# Fitting a minibinder to a nucleotidyltransferase domain

Exposed aromatic rings, charged side chains and small polar groups lie close together at this site. A binder has to cover the nonpolar surface without leaving a nearby charge or hydrogen-bonding group buried and unpartnered. The target is a polymerase beta nucleotidyltransferase domain-containing protein from the Parcubacteria group, possibly just one domain of it, and the binder is a 74-residue helical miniprotein.

Target sequence: MIHMTSSEKRIKQQIKAISDMIATRFNPQRIILFGSHAWGSPTSNSDVDLFIIQQSRKTRLERQREIRSSLFPPELAIDLFVYTPKEVERRLAMGDFFVKDIMTKGKVLYARE

Starting binder: SVEEIIKEVYKFADQQIDQPIPDDVIDLMLEAKLLEYRIEKAKGKDPELYKKLMEEHDKKMKEYFRRLDEAEAQ

A model of the two together, with the target as the first chain:
Amino acid sequence: MIHMTSSEKRIKQQIKAISDMIATRFNPQRIILFGSHAWGSPTSNSDVDLFIIQQSRKTRLERQREIRSSLFPPELAIDLFVYTPKEVERRLAMGDFFVKDIMTKGKVLYARE
Amino acid sequence: SVEEIIKEVYKFADQQIDQPIPDDVIDLMLEAKLLEYRIEKAKGKDPELYKKLMEEHDKKMKEYFRRLDEAEAQ
């Protein structure tokens, strides 16, 4: 029991640290945790899923690559999806079920005023 | 219900006339939404199945976004 609690606390601390580094280095609009770590039953092998809202003129793949390459050394498996505010707005206007779920059920780790 | 889920997914797909969603992306959406139905039924009743289904849903949701990124990049 104590080992499971300590492991969960360490993972949460690692997620917080990753979020803080991304926020400091890239100044995104929002960082949202989704998937098993936000609403499921994660294990130590579960990927950390981050949905990041960042205004940028770069392509989505370039935004994702830049942020991924800045996370060093990675102690957790991280999946990054980096959308601009307009891309999020477009997906929501289309009725995208999963973007809606992320925006309504995701755990906001960072939000710019 | 399953029937309502199927209707919702296909209604979403039919509404995307100007930028049609690839069939395999629609299949991923349907698979993930059907998993959500099974998850709700298992919640509080079958902890092992609930955990397994949540893991499967997580994988499908990530695969959906990866495939969506690839489709939109073209």

All structures and binding effects described here are computed predictions, not laboratory measurements. Each variant is made from, and compared with, the template, meaning the best design so far. Edits are always to the binder.

## Target F97, F98 and the surrounding charges

The first variant changes M to I at position 29 and Y to N at position 64. Binder M29, in helix 2, rests against target F97 and F98, while Y64, in helix 3, lies against target D96 and F98 and hydrogen-bonds to R91 and D96. The pair is expected to reduce affinity greatly, and no reliable binding arrangement emerges. Asparagine probably cannot match tyrosine's reach, though the two edits are not separated here.

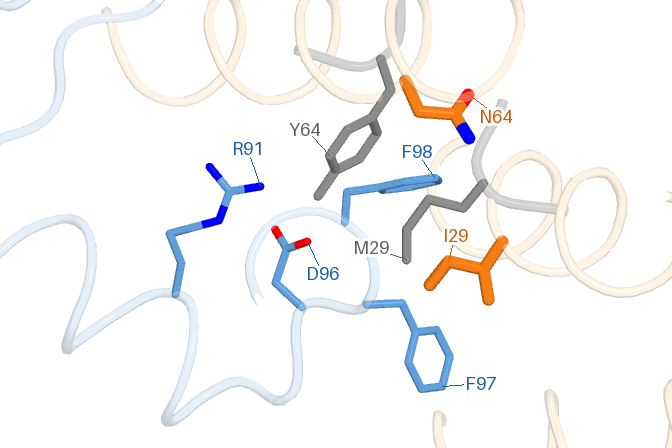
Y to N at position 64 and M to I at position 29 near target R91, D96, F97 and F98, with old side chains gray, new ones orange and target residues blue. Throughout, dashed lines are the polar contacts of just the one model drawn; the text counts only contacts that most of the models share.

Next come E to R at position 36 and Y to V at position 64. Binder E36, in helix 2, sits near the like-charged target D101, and Y64 touches target R91, D96 and F98. A large reduction in affinity is expected, with the binder's placement left uncertain. Arginine could in principle pair with the aspartate, but any benefit may be outweighed by losing the tyrosine's ring and hydroxyl.

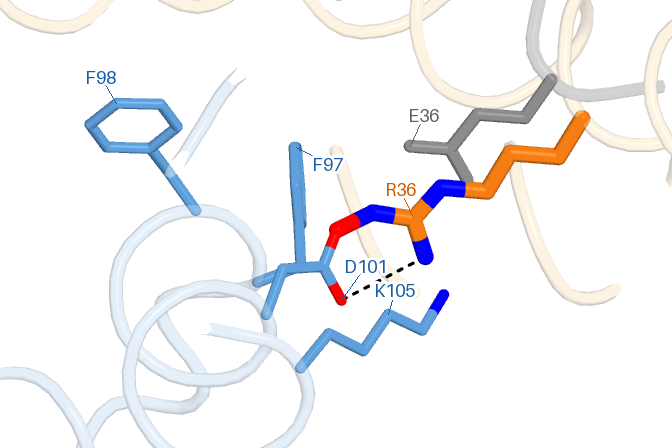
E to R at position 36, with target F97, F98, D101 and K105.

Another variant combines Q to E at position 16 with E to A at position 72. Binder Q16, in a loop, touches target M94 and hydrogen-bonds to its backbone, and E72, in helix 3, forms salt bridges with target R60 and R91. This is expected to reduce affinity sharply. No trustworthy complex is available to inspect, but glutamate lacks glutamine's hydrogen-bond donor and alanine cannot form salt bridges, so either edit could contribute.

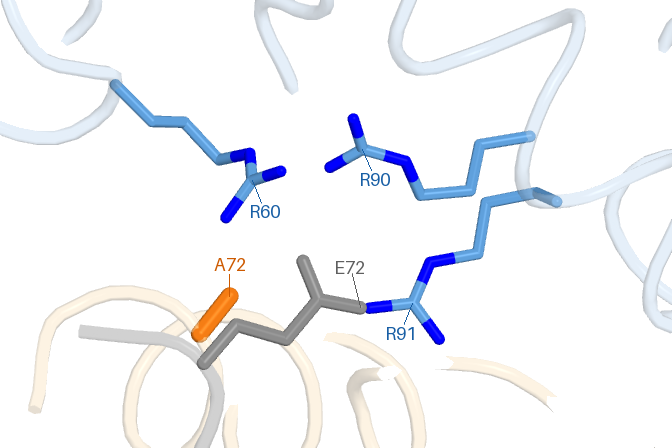
E to A at position 72, with target R60, R90 and R91.

The edits K to E at position 33 and M to I at position 61 involve helices 2 and 3. Binder K33 lies along target F97 and F98, and M61 touches target F34, W39, F98 and I102. Expected affinity falls steeply, and the binder has no well-defined position. Glutamate offers the rings less hydrocarbon than lysine does, and isoleucine, which branches next to the backbone, may fit poorly in methionine's space.

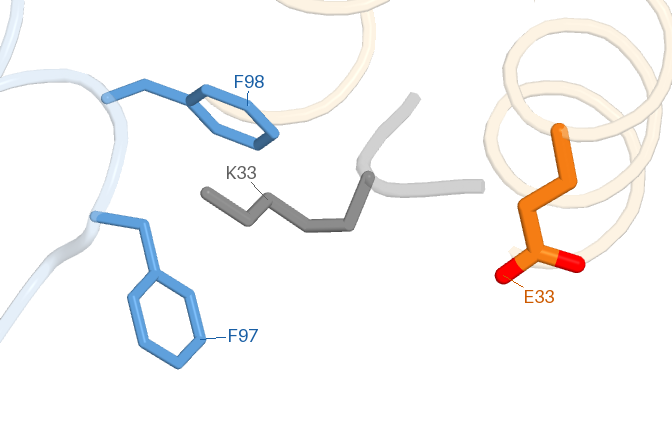
K to E at position 33 beside target F97 and F98, with the variant overlaid on the template's pose.

## The hydrophobic center and the edges of the site

A single edit changes F to L at position 65, where the binder's helix 3 sets a ring against target F81, F98, V99 and I102. It is expected to reduce affinity. Leucine touches target F34 and F81 but misses F98, V99 and I102, and binder Y64 loses its hydrogen bond to target R91. The smaller side chain seems unable to span this hydrophobic surface.

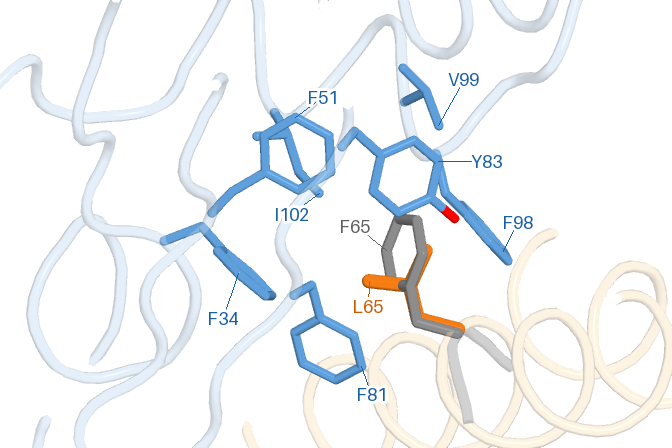
F to L at position 65 among target F34, F51, F81, Y83, F98, V99 and I102.

The following variant has V to D at position 9 and E to R at position 72. Binder V9, in helix 1, only grazes target F97, whereas E72 pairs with target R60 and R91. Affinity is expected to be much lower, and no dependable complex forms in the model. Arginine would face positive charges, and aspartate would put a charge beside an aromatic ring; both are plausible costs.

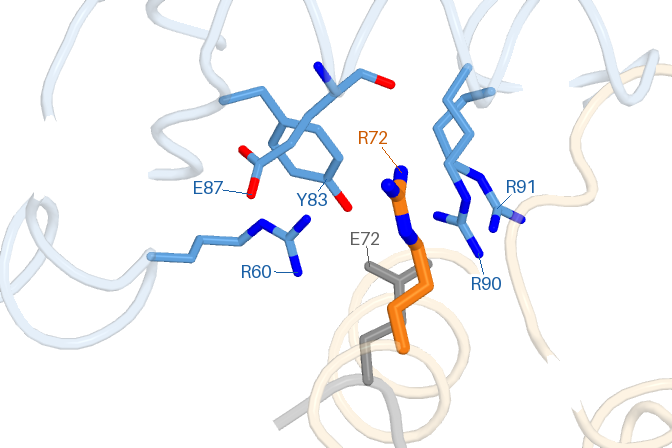
E to R at position 72 near target R60, E87, R90 and R91, with the variant overlaid on the template's pose.

Two edits in helix 3 follow, Y to Q at position 64 and D to S at position 69. Binder Y64 contacts target R91, D96 and F98, and D69 makes a salt bridge with target R60. Expected affinity is about unchanged, and the template is kept. The binder, however, sits differently, and neither new residue holds a consistent contact. The result therefore says little about whether these side chains would serve in the original arrangement.

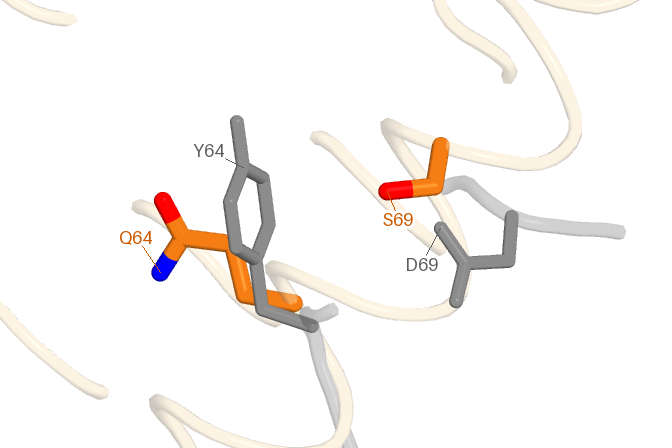
Y to Q at position 64 and D to S at position 69, with the template overlaid on the variant's pose and no target residue near enough to draw.

Next, M to K at position 29 is paired with A to D at position 73. Binder M29 covers part of target F97 and F98, and A73, at the end of helix 3, brushes target L61. Together they are expected to reduce affinity substantially, leaving the binding geometry unresolved. Each brings a charge to a nonpolar contact, where shedding water is likely to be costly.

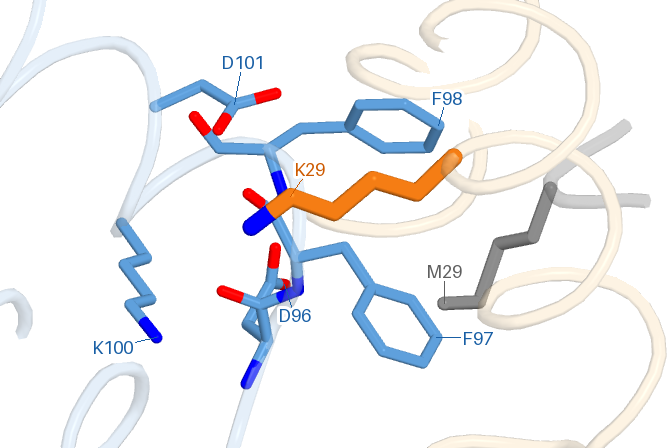
M to K at position 29 near target D96, F97, F98, K100 and D101, with the variant overlaid on the template's pose.

Position 36 is then edited alone, from E to H, replacing the binder glutamate near target D101. The edit is expected to reduce affinity. Histidine makes only glancing contact with target K105. Binder D58 gains a hydrogen bond to target W39, and the backbone of binder L68 gains one to target R60. However, binder F12 loses target F97, M29 loses target F98, and Q16 loses its bond to the target M94 backbone. These losses may outweigh any relief of repulsion, though why they occur is unclear.

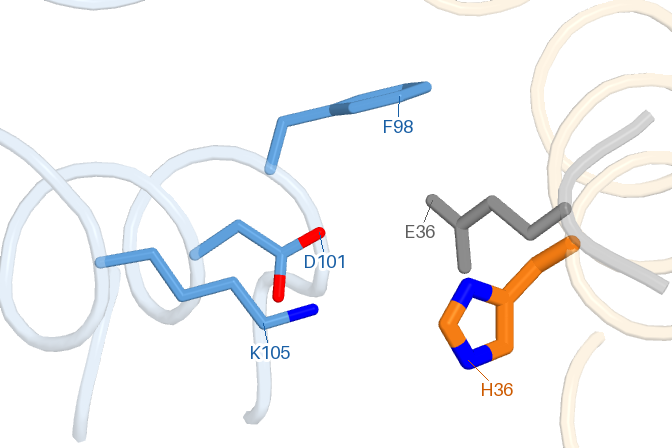
E to H at position 36, with target F98, D101 and K105.

## The surfaces around target W39 and F98

A further variant changes A to V at position 32 and M to F at position 54. Binder A32, in helix 2, meets target F98, and M54, in helix 3, meets target W39. The combination is expected to enhance affinity and becomes the template. Valine keeps the F98 contact, while phenylalanine spreads over target S36, W39 and G40. Elsewhere, binder K62 trades target D49 for F81, and M61 loses target I102. Greater nonpolar coverage is a likely explanation, but neither edit can be credited alone.

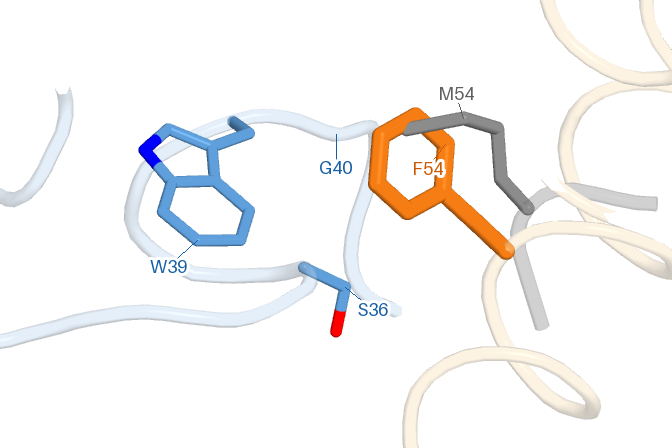
M to F at position 54, with target S36, W39 and G40.

About one helical turn from position 54 comes H to Y at position 57, where the binder's histidine just skims target W39. Enhanced affinity is expected, so this edit is carried forward too. Tyrosine both lies against W39 and hydrogen-bonds to it, which probably accounts for the gain, since tryptophan offers a broad ring and a polar NH. Other contacts also shift, with binder E55 reaching target T43 and F65 exchanging target Y83 for F34.

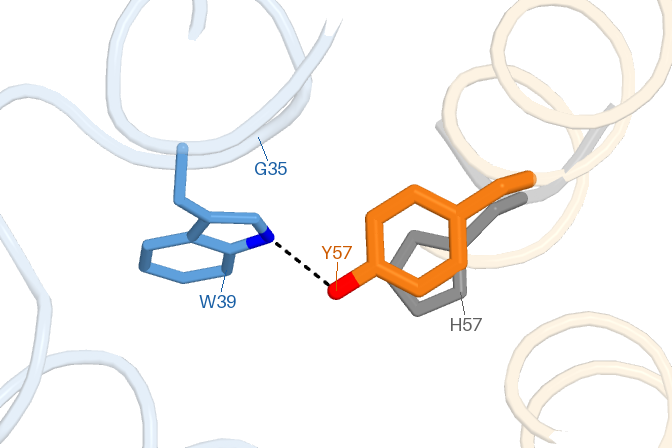
H to Y at position 57, with target G35 and W39.

The edit M to I at position 29 returns, now with M to L at position 61. In this template, binder M29 touches target F97 and F98, and M61 touches target F34 and F98. The variant is expected to enhance affinity and is the new template. Both replacements keep the same partners, and binder E72 loses its salt bridges to target R60 and R91, so the contacts do not explain the gain. Less flexible side chains may cost less to immobilize. Isoleucine is evidently acceptable at position 29 here, suggesting that asparagine at position 64 was the main liability in the first variant.

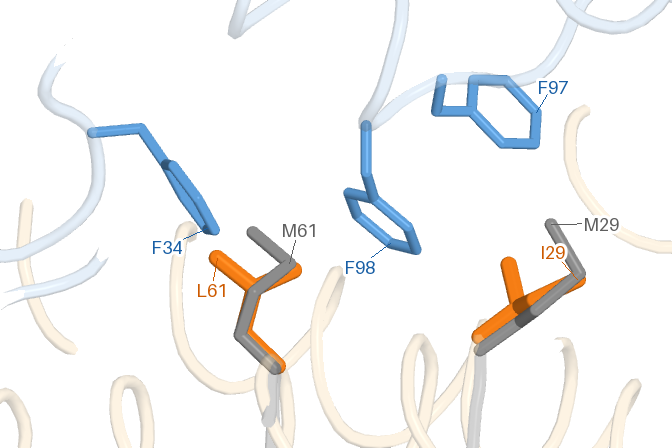
M to I at position 29 and M to L at position 61, with target F34, F97 and F98.

## The polar contacts of helix 3 and the target F97 flank

Next are D to M at position 58 and E to A at position 72. Binder D58 now hydrogen-bonds to the side chain and backbone of target S36, close to the like-charged D49. Binder E72 rests against target R60, near the acidic E87. Little change in affinity is expected, and the template stays. Methionine contacts target F34, G35 and D49, alanine hardly reaches R60, and binder K62 gains a salt bridge with target D49. These gains may offset the loss of the S36 bonds and of binder contacts with target T43 and W39. Position 72 apparently need not be acidic in this setting.

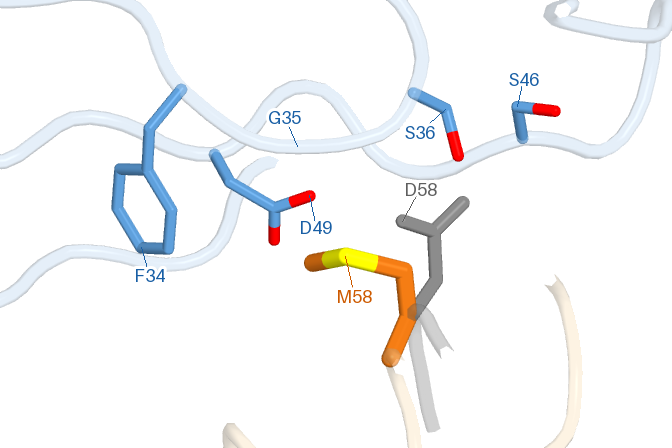
D to M at position 58, with target F34, G35, S36, S46 and D49.

The template is then given D to G at position 69 and E to L at position 72. Binder D69 forms a salt bridge with target R60, touches target L61 and hydrogen-bonds to target Q64, while E72 also leans on R60. Affinity is expected to drop markedly. The binder moves to another arrangement, in which neither replacement keeps a stable contact. Glycine removes the aspartate's interactions and may loosen the helix, although leucine could share responsibility.

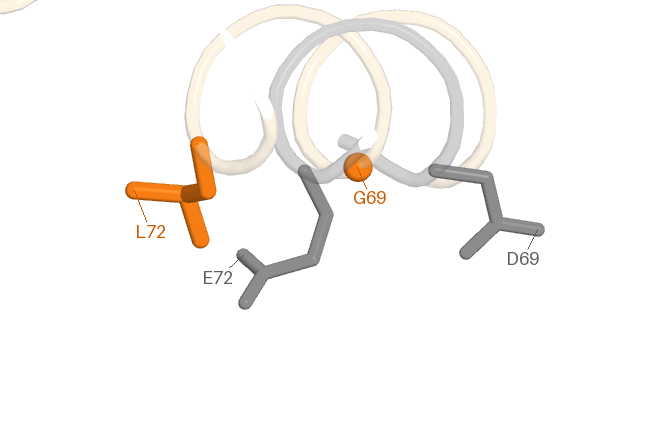
D to G at position 69 and E to L at position 72, with the template overlaid on the variant's pose and no target residue near enough to draw.

Another variant joins I to Y at position 29 with D to N at position 58. Binder I29 sits against target F97 and F98, and D58 hydrogen-bonds to target S36. The expected reduction in affinity is large. Tyrosine keeps both ring contacts and adds a hydrogen bond to the F97 backbone, while asparagine touches target G35 and retains only the side-chain bond to S36. Meanwhile, binder E8 and F12 lose target F97, and Y50 loses target S41. The bulky tyrosine may push helix 1 away, though its effect is not isolated.

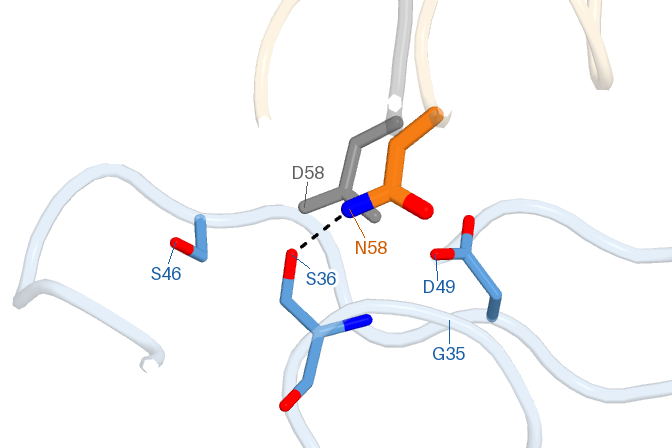
D to N at position 58, with target G35, S36, S46 and D49.

The edits D to A at position 69 and E to H at position 72 replace the binder aspartate that engages target R60, L61 and Q64 and the glutamate beside R60. They are expected to reduce affinity severely, and the model offers no convincing complex. Alanine suits a helix, so the missing acidic partners for R60 seem a likelier cause than backbone flexibility.

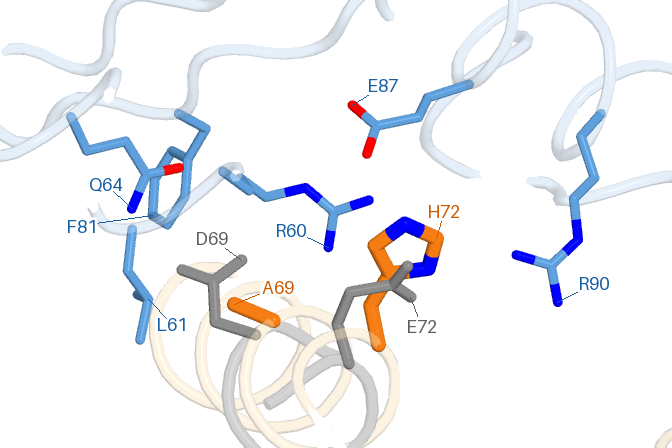
D to A at position 69 and E to H at position 72 near target R60, L61, Q64 and E87, with the variant overlaid on the template's pose.

## What this target asks of a binder

The best design overall carries M to I at position 29, A to V at position 32, M to F at position 54, H to Y at position 57 and M to L at position 61. Its interface is modelled with confidence, and its expected affinity is far above that of the starting binder.

Final binder: SVEEIIKEVYKFADQQIDQPIPDDVIDLILEVKLLEYRIEKAKGKDPELYKKLFEEYDKKLKEYFRRLDEAEAQ

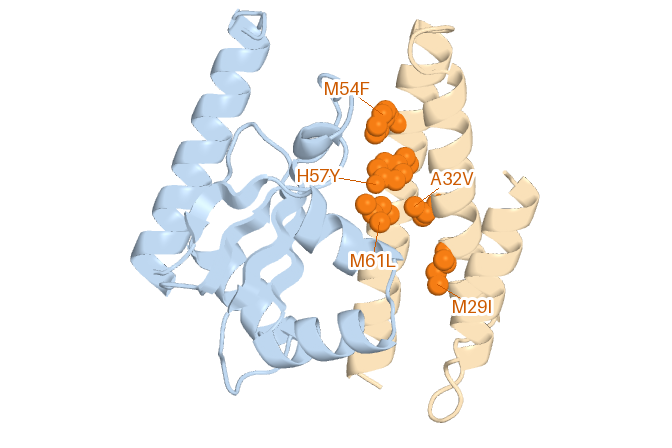
The whole final complex, with the target pale blue, the binder pale orange and the side chains that differ from the start shown as orange spheres.

The predictions favor a well-covered hydrophobic center. Binder F12, I29, V32, K33 and L61 surround target F97 and F98, with medium-sized aliphatic residues suiting positions 29, 32 and 61. Binder position 65 prefers phenylalanine to leucine, and aromatic rings at positions 54 and 57 suit target W39, the latter with a hydroxyl for hydrogen bonding.

At the rim, the favored design keeps binder Y64 for target R91 and D96, Q16 for the target M94 backbone, K62 for target D47 and D79, and D69 for target R60 and Q64. The support for Y64 and D69 comes from paired edits, and one variant does about as well without either by binding differently. Binder positions 58 and 72 tolerate methionine and alanine when changed together.

The predictions argue against shrinking binder position 65 or placing histidine at position 36. More tentatively, they disfavor new charges beside the target's aromatic rings, a bulky ring at position 29, a positive charge at position 72, and the loss of both acidic partners of target R60 in this binding arrangement.